Side-chain swaps in a minibinder against ribosome-binding factor A

The target was ribosome-binding factor A from Pseudomonadota, a bacterial protein that assists maturation of the small ribosomal subunit. The modelled site covered part of its beta sheet and neighbouring helices, combining aromatic, aliphatic and charged side chains.

Target sequence: MVGRKSFHRSDRVAAQLRRDVGTLVHNAMREYGLPSVSVSDVEVTRDLAHAKVFVTAFEKDSALETLKALQQLSKELRKSLAHMMKLRHVPELHFFYDESLDRGEHIETLLKQLPTADLSEEDEGTADGDDTSH

Starting binder, 65 residues: SSAEERRQLRQLRFELENFLQRVAFDEKYGAPSPEEGARRVARLRRRFARLFERLSELEREAAAQ

Folding the sequences together gives this model.
Amino acid sequence: MVGRKSFHRSDRVAAQLRRDVGTLVHNAMREYGLPSVSVSDVEVTRDLAHAKVFVTAFEKDSALETLKALQQLSKELRKSLAHMMKLRHVPELHFFYDESLDRGEHIETLLKQLPTADLSEEDEGTADGDDTSH
Amino acid sequence: SSAEERRQLRQLRFELENFLQRVAFDEKYGAPSPEEGARRVARLRRRFARLFERLSELEREAAAQ
Repeated sequence: MVGRKSFHRSDRVAAQLRRDVGTLVHNAMREYGLPSVSVSDVEVTRDLAHAKVFVTAFEKDSALETLKALQQLSKELRKSLAHMMKLRHVPELHFFYDESLDRGEHIETLLKQLPTADLSEEDEGTADGDDTSH
Repeated sequence: SSAEERRQLRQLRFELENFLQRVAFDEKYGAPSPEEGARRVARLRRRFARLFERLSELEREAAAQ
């Protein structure tokens, strides 16, 4: 019976949080006429002080507008969340687009294609090495 | 086309900003102290600064046609 009792309580809080944040985002989209997104996951820090809310959309361009609006509304949404969950203290909400594993690998691929020589070796000021006396 | 290039650059900026914000969140709130978290985020932003400067140049060029 090792390590289960603390996970059981935090799992139920996390599950409730995911459900209630989904409702809040849905209501905000309707209230403010925002382009549609879906909440795909909610992750919370161990101290329950901060939560990552991942959203996805059929078109990424639509998600950008809604993400900006949700982030601007984050304090208002946090207050609504506290009321909905009947808790005095709920996590701060931070909103992100849900990059799939494929898209995460795409970002890493883009980073590998950029000139990496100037990310770490440019600290000292590169010597001008264009020796073209040929 | 130019409109398609501007759309692709905007989408790339969105992806990079989203990625950086996610990693910065983890560095800030996963650190042993707020001061260490802030230092890690500052270092991370410096590593990406040149990428964002280059992206801004491409966006300006695409807008100027």

All structures and outcomes were computed, so each verdict reflects a predicted interface and not a measured affinity. Each variant was compared with the parent sequence, the best design at that point.

F19R, in the binder's first helix, was predicted to be advantageous. Phe19 had rested against target Ile107, whereas arginine formed a salt bridge with target Glu99, suggesting that a positive charge suited this spot. Binder Gln11 lost its contact with target Lys60, and binder Arg50 its salt bridge with target Asp118. The swap was carried forward.

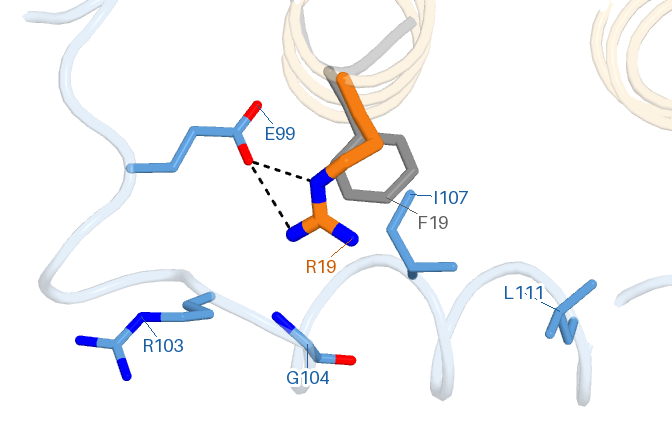
F19R near target Glu99 and Ile107, with the old side chain gray, the new one orange and target residues blue. Throughout, dashed lines are the polar contacts of just the one model drawn; the text goes by what most predictions agree on, which may be fewer bonds.

With L12Y/F14I, the modelled interface deteriorated sharply, leaving no reliable binding pose. Binder Leu12 had touched target Leu110, and binder Phe14 had nestled among target Lys60, Leu64, Leu67 and Tyr97. Tyrosine may have been too bulky, or branched isoleucine a poor substitute for a flat ring.

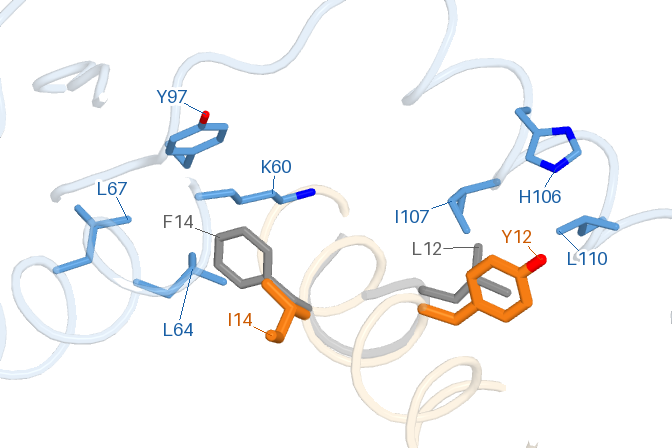
L12Y/F14I with target Leu64, Leu67, Tyr97 and Leu110.

F14M/F25Y was far inferior by the score and could not be placed with confidence. Binder Phe25 had lain against target Thr45, His50, Lys52, His94 and Phe96. Adding a hydroxyl there, or trading the ring at position 14 for flexible methionine, could have disturbed the fit.

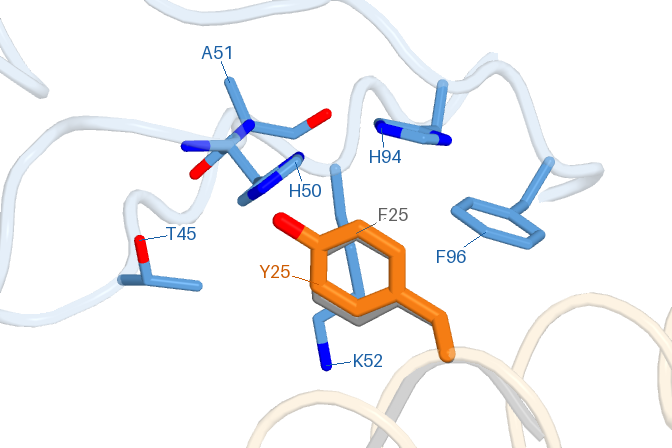
F25Y laid onto the parent's pose, near target His50, Lys52, His94 and Phe96.

Computed binding went down steeply with F14E/R46Y, and the pose became uncertain. Binder Arg46, in the second helix, had made no consistent target contact, so the likelier cause was the charge introduced beside target Leu64 and Leu67.

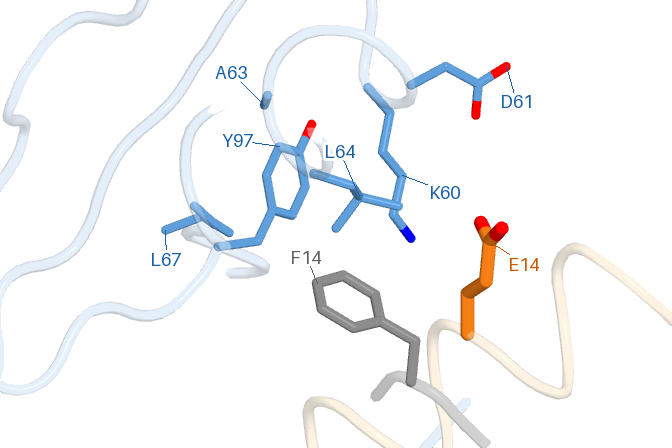
F14E with target Lys60, Leu64, Leu67 and Tyr97.

The modelled interface improved with Q21A, which joined the parent sequence. Alanine kept glutamine's contact with target Phe96, although binder Arg7 lost its salt bridge with target Asp61. A small, nonpolar, helix-favoring residue may have been all that this aromatic surface required.

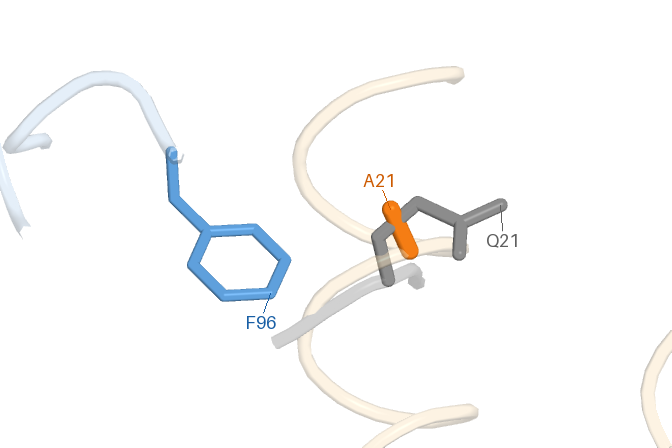
Q21A beside target Phe96.

N18L was predicted to be severely damaging and gave no dependable pose. Binder Asn18 had touched target Tyr97 and hydrogen-bonded to its backbone and to target Glu99. Leucine is similar in size, but its side chain cannot form hydrogen bonds, which probably explained the loss.

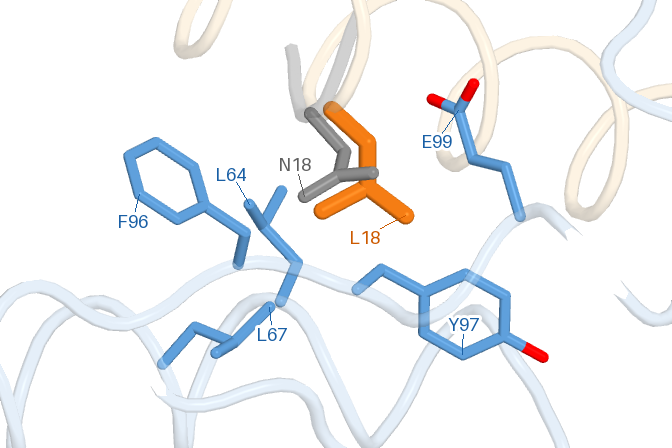
N18L with target Phe96, Tyr97 and Glu99.

L12M/R19E was much inferior by the score. Methionine did not maintain the contact with target Leu110, and glutamate gave up the salt bridge with target Glu99. Binder Arg22 also lost its pairing with Glu99, binder Glu15 now lay near that acid, and binder Leu51 left target Leu111. Charge repulsion was a plausible cause, though neither swap was tested alone.

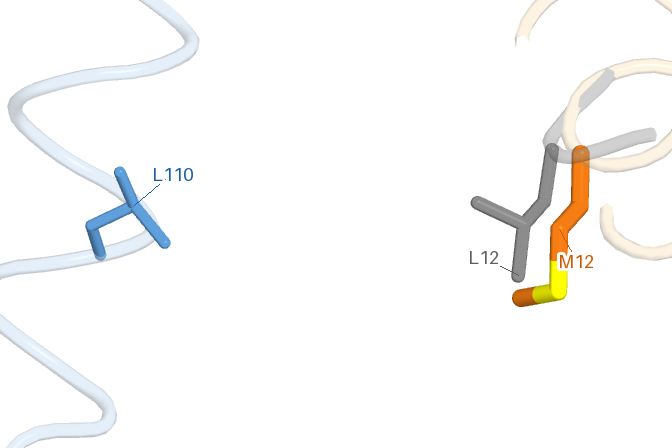
L12M beside target Leu110.

With E5R, computed binding went down. Neither glutamate nor arginine at this position early in the first helix engaged the target consistently, so the contacts did not explain the result.

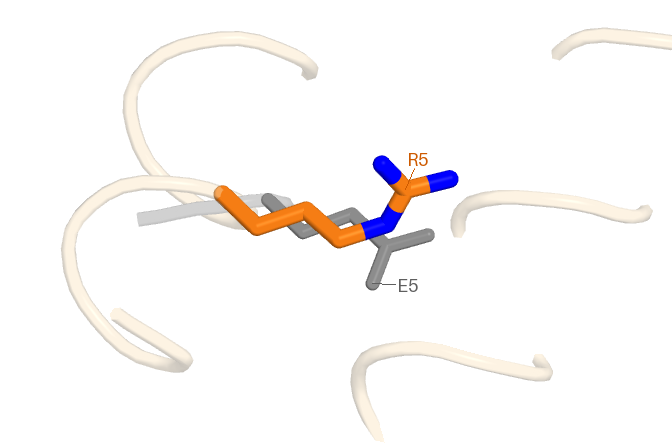
E5R, with no target residue close enough to be drawn.

F14L made the modelled interface deteriorate greatly, and the binder's placement became unreliable. Since leucine is also hydrophobic, the pocket lined by target Leu64, Leu67 and Tyr97 appeared to favor the size or flat shape of phenylalanine.

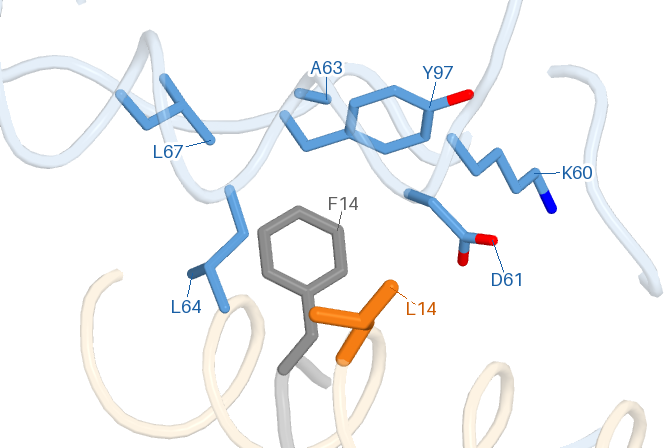
F14L among target Lys60, Leu64, Leu67 and Tyr97.

Y29S was predicted to be highly damaging, with no trustworthy pose. Binder Tyr29 had leaned on target His50 and His94, and serine was probably too short to cover that part of the sheet.

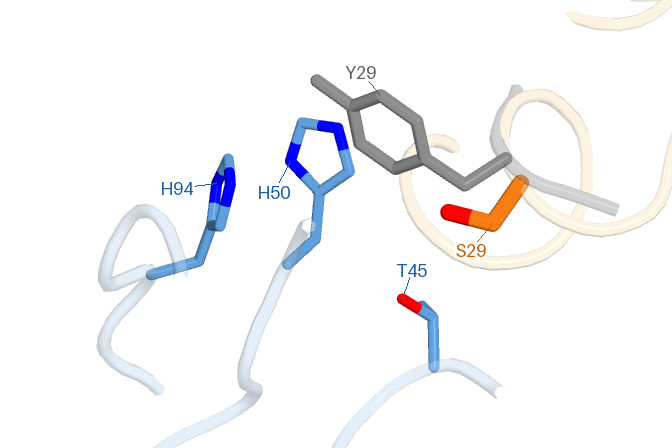
Y29S laid onto the parent's pose, near target Thr45, His50 and His94.

R22M was predicted to be tolerated, but brought no clear gain and was not kept. Binder Arg22 had lain across target Phe54 and Phe96 while pairing with target Glu99. Methionine retained only the Phe96 contact, suggesting that the charge at position 22 was dispensable.

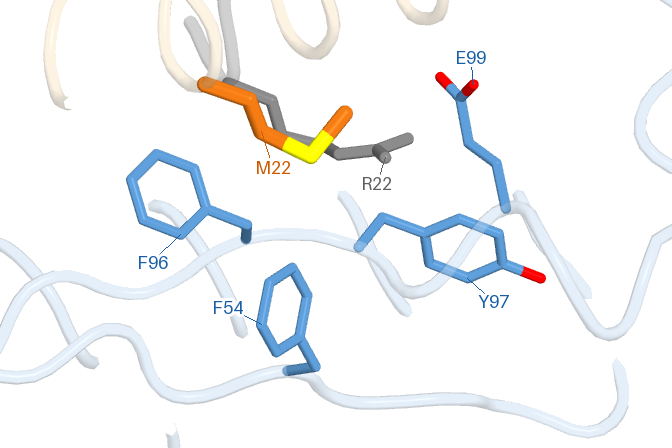
R22M with target Phe54, Phe96 and Glu99.

R22W sent computed binding far down. Tryptophan still touched target Phe54 and Phe96 but lacked the salt bridge with Glu99. Because methionine had lost that bridge without penalty, the bulk of the rigid indole ring was the more likely problem.

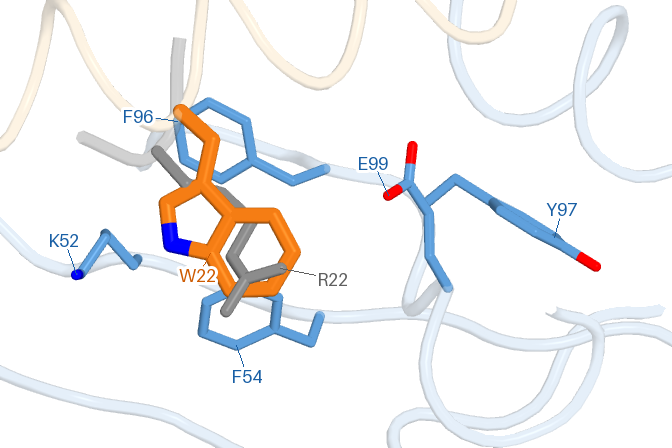
R22W with target Lys52, Phe54, Phe96 and Glu99.

F14E alone was far inferior by the score, and no pose could be assigned confidently. The swap was thus damaging even without R46Y, presumably because burying a carboxylate against target Leu64 and Leu67 is costly.

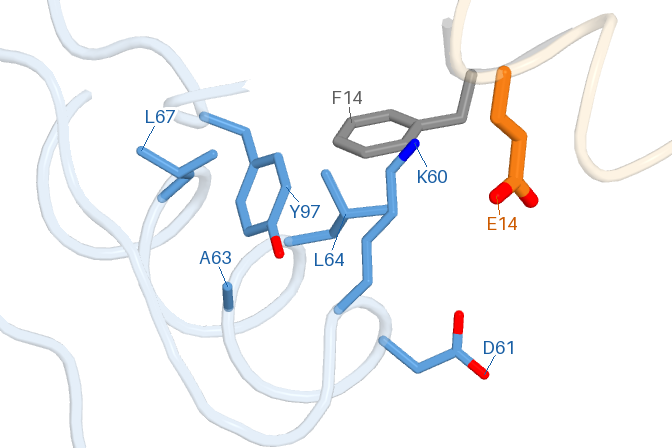
F14E among target Ala63, Leu64, Leu67 and Tyr97.

E15L/L51F was superior by the score, and both swaps were retained. Binder Glu15 had paired with target Lys60 and touched Ile107, but sat near the like charge of target Asp102. Leucine contacted target Lys60, Tyr97 and Ile107, plausibly replacing mixed electrostatics with nonpolar packing. In the binder's second helix, Phe51 kept leucine's contact with target Leu111 but not Leu114. The pose shifted, and binder Phe14 reached target Ala63. Neither swap could be credited separately.

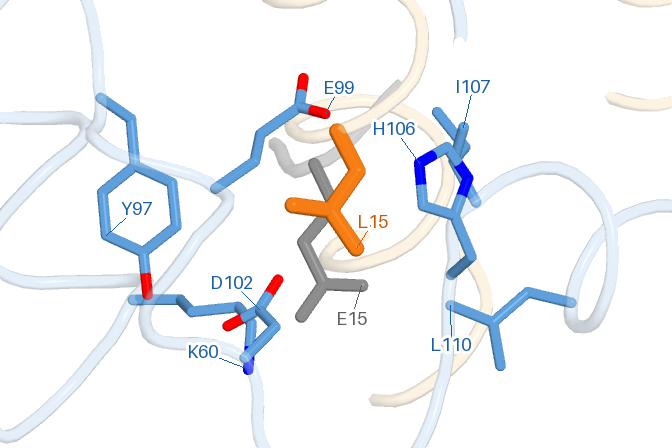
E15L with target Lys60, Tyr97, Asp102 and Ile107.

E5R, repeated on this parent sequence, left computed binding essentially unchanged and was not adopted. Position 5 again had no lasting target contact. Elsewhere, binder Arg54 came to touch target Leu114 without evident benefit.

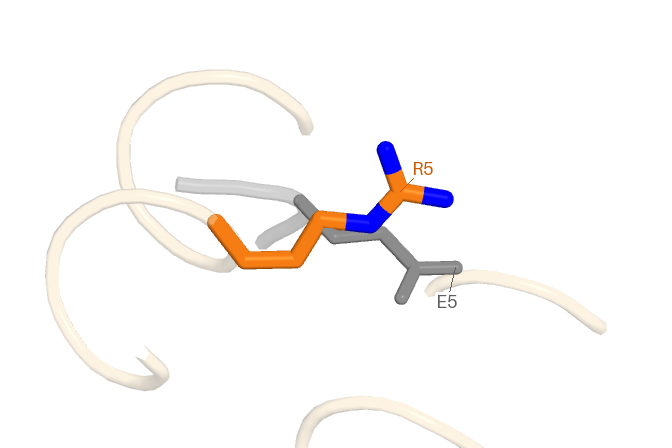
E5R, with no target residue within drawing range.

Under L12V/F14V, the modelled interface deteriorated markedly and the pose moved. Binder Val12 still met target Leu110, but binder Val14 kept only target Leu64, losing Lys60, Ala63, Leu67 and Tyr97. An underfilled pocket was the likely explanation, although L12V may have contributed.

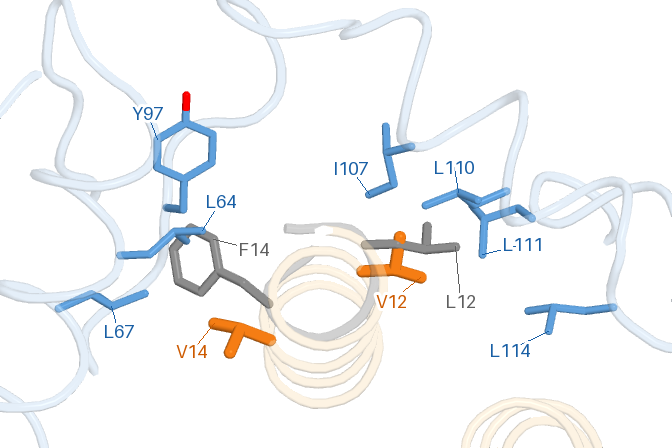
L12V/F14V with target Leu64, Leu67, Tyr97 and Leu110.

F25Q/Y29H was predicted to be very damaging and left the binding mode unresolved. In the parent sequence, Phe25 had covered the sheet around target His94 and Phe96, while Tyr29 touched target His50. The smaller, more polar replacements probably offered too little packing surface.

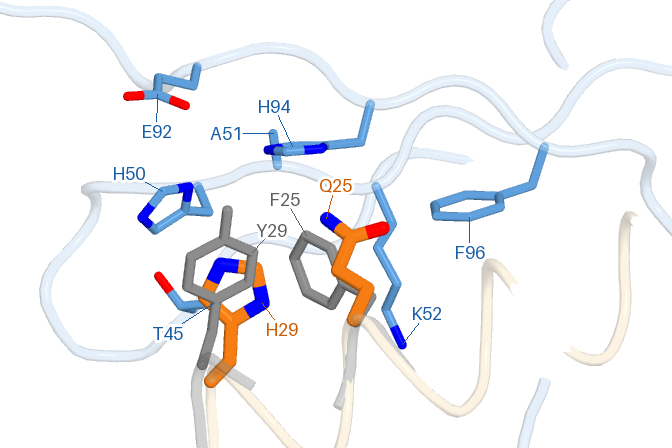
F25Q/Y29H laid onto the parent's pose, near target His50, Lys52, His94 and Phe96.

Computed binding went up with R22V/V23Q, which became the parent sequence. Binder Val22 kept the contacts with target Phe54 and Phe96 without the salt bridge to Glu99, and binder Asn18 lost its hydrogen bond to that same acid. Position 23 made no regular target contact before or after. Compact valine may have suited the aromatic patch, and glutamine the solvent, but their effects were not separated.

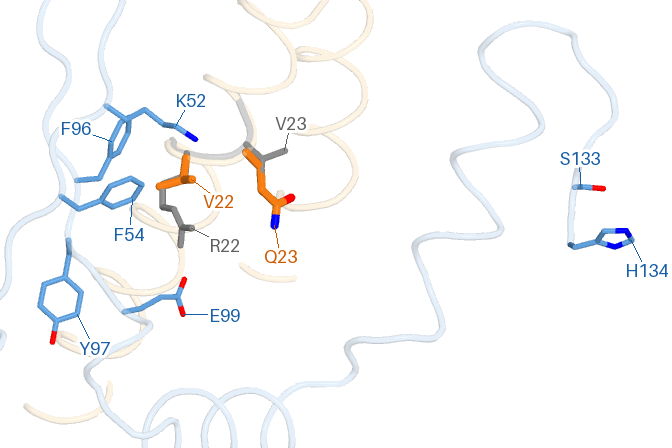
R22V/V23Q with target Phe54, Phe96 and Glu99.

F14N/A21R was inferior by the score. Binder Asn14 touched only target Leu64 in the pocket, while binder Arg21 kept the contact with target Phe96 and added a hydrogen bond to the backbone of target Phe95. Binder Phe51 gained target Leu114, and binder Val22 lost target Phe54. The new contacts may have partly offset the missing ring.

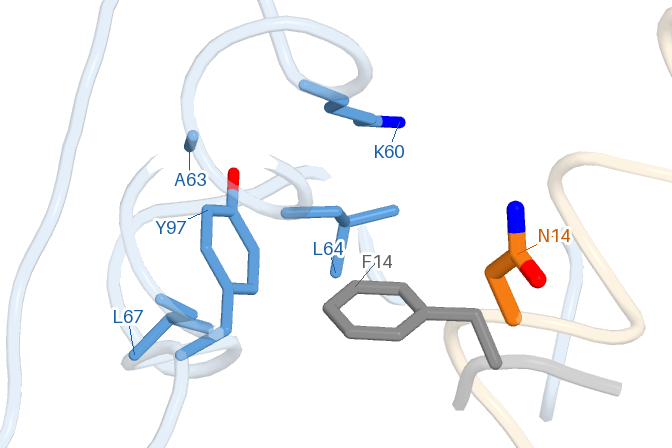
F14N among target Lys60, Leu64, Leu67 and Tyr97.

The best design overall carried E15L/F19R/Q21A/R22V/V23Q/L51F. It was far superior to the start by the score, and its interface was predicted with confidence.

Final sequence: SSAEERRQLRQLRFLLENRLAVQAFDEKYGAPSPEEGARRVARLRRRFARFFERLSELEREAAAQ

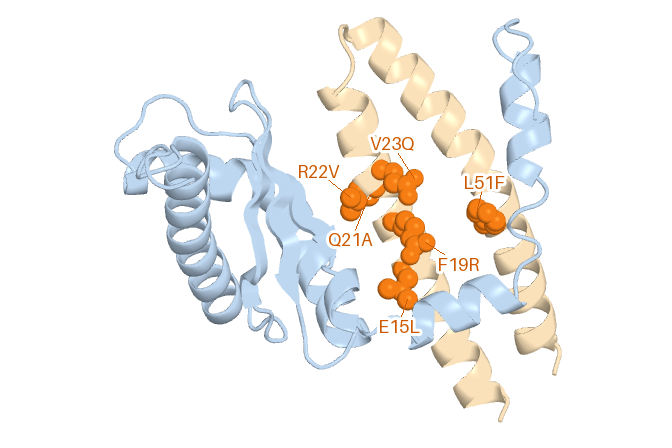
The final complex, with the target pale blue, the binder pale orange and side chains that differ from the start as orange spheres.

The predictions favored a binder whose first helix carried most of the interface. They preferred phenylalanine at position 14, in the pocket of target Lys60, Leu64, Leu67 and Tyr97, and the rings of binder Phe25 and Tyr29 on the sheet around target His50. Between these, binder Asn18 hydrogen-bonded to the backbone of target Tyr97, and binder Arg19 paired with target Glu99. Alanine at binder position 21 suited target Phe96, while nonpolar Leu15 and Val22 in the binder were supported only as parts of double swaps. Binder Leu12 on target Leu110, binder Asp26 paired with target Lys52, and binder Arg54 and Leu58 on target Pro115 and Leu114 completed the interface, though none was varied alone. The predictions argued against replacing the ring at 14, removing the amide at 18, placing tryptophan at 22 or shrinking 29 and, less certainly, against an acid at 19 or added polarity at 25.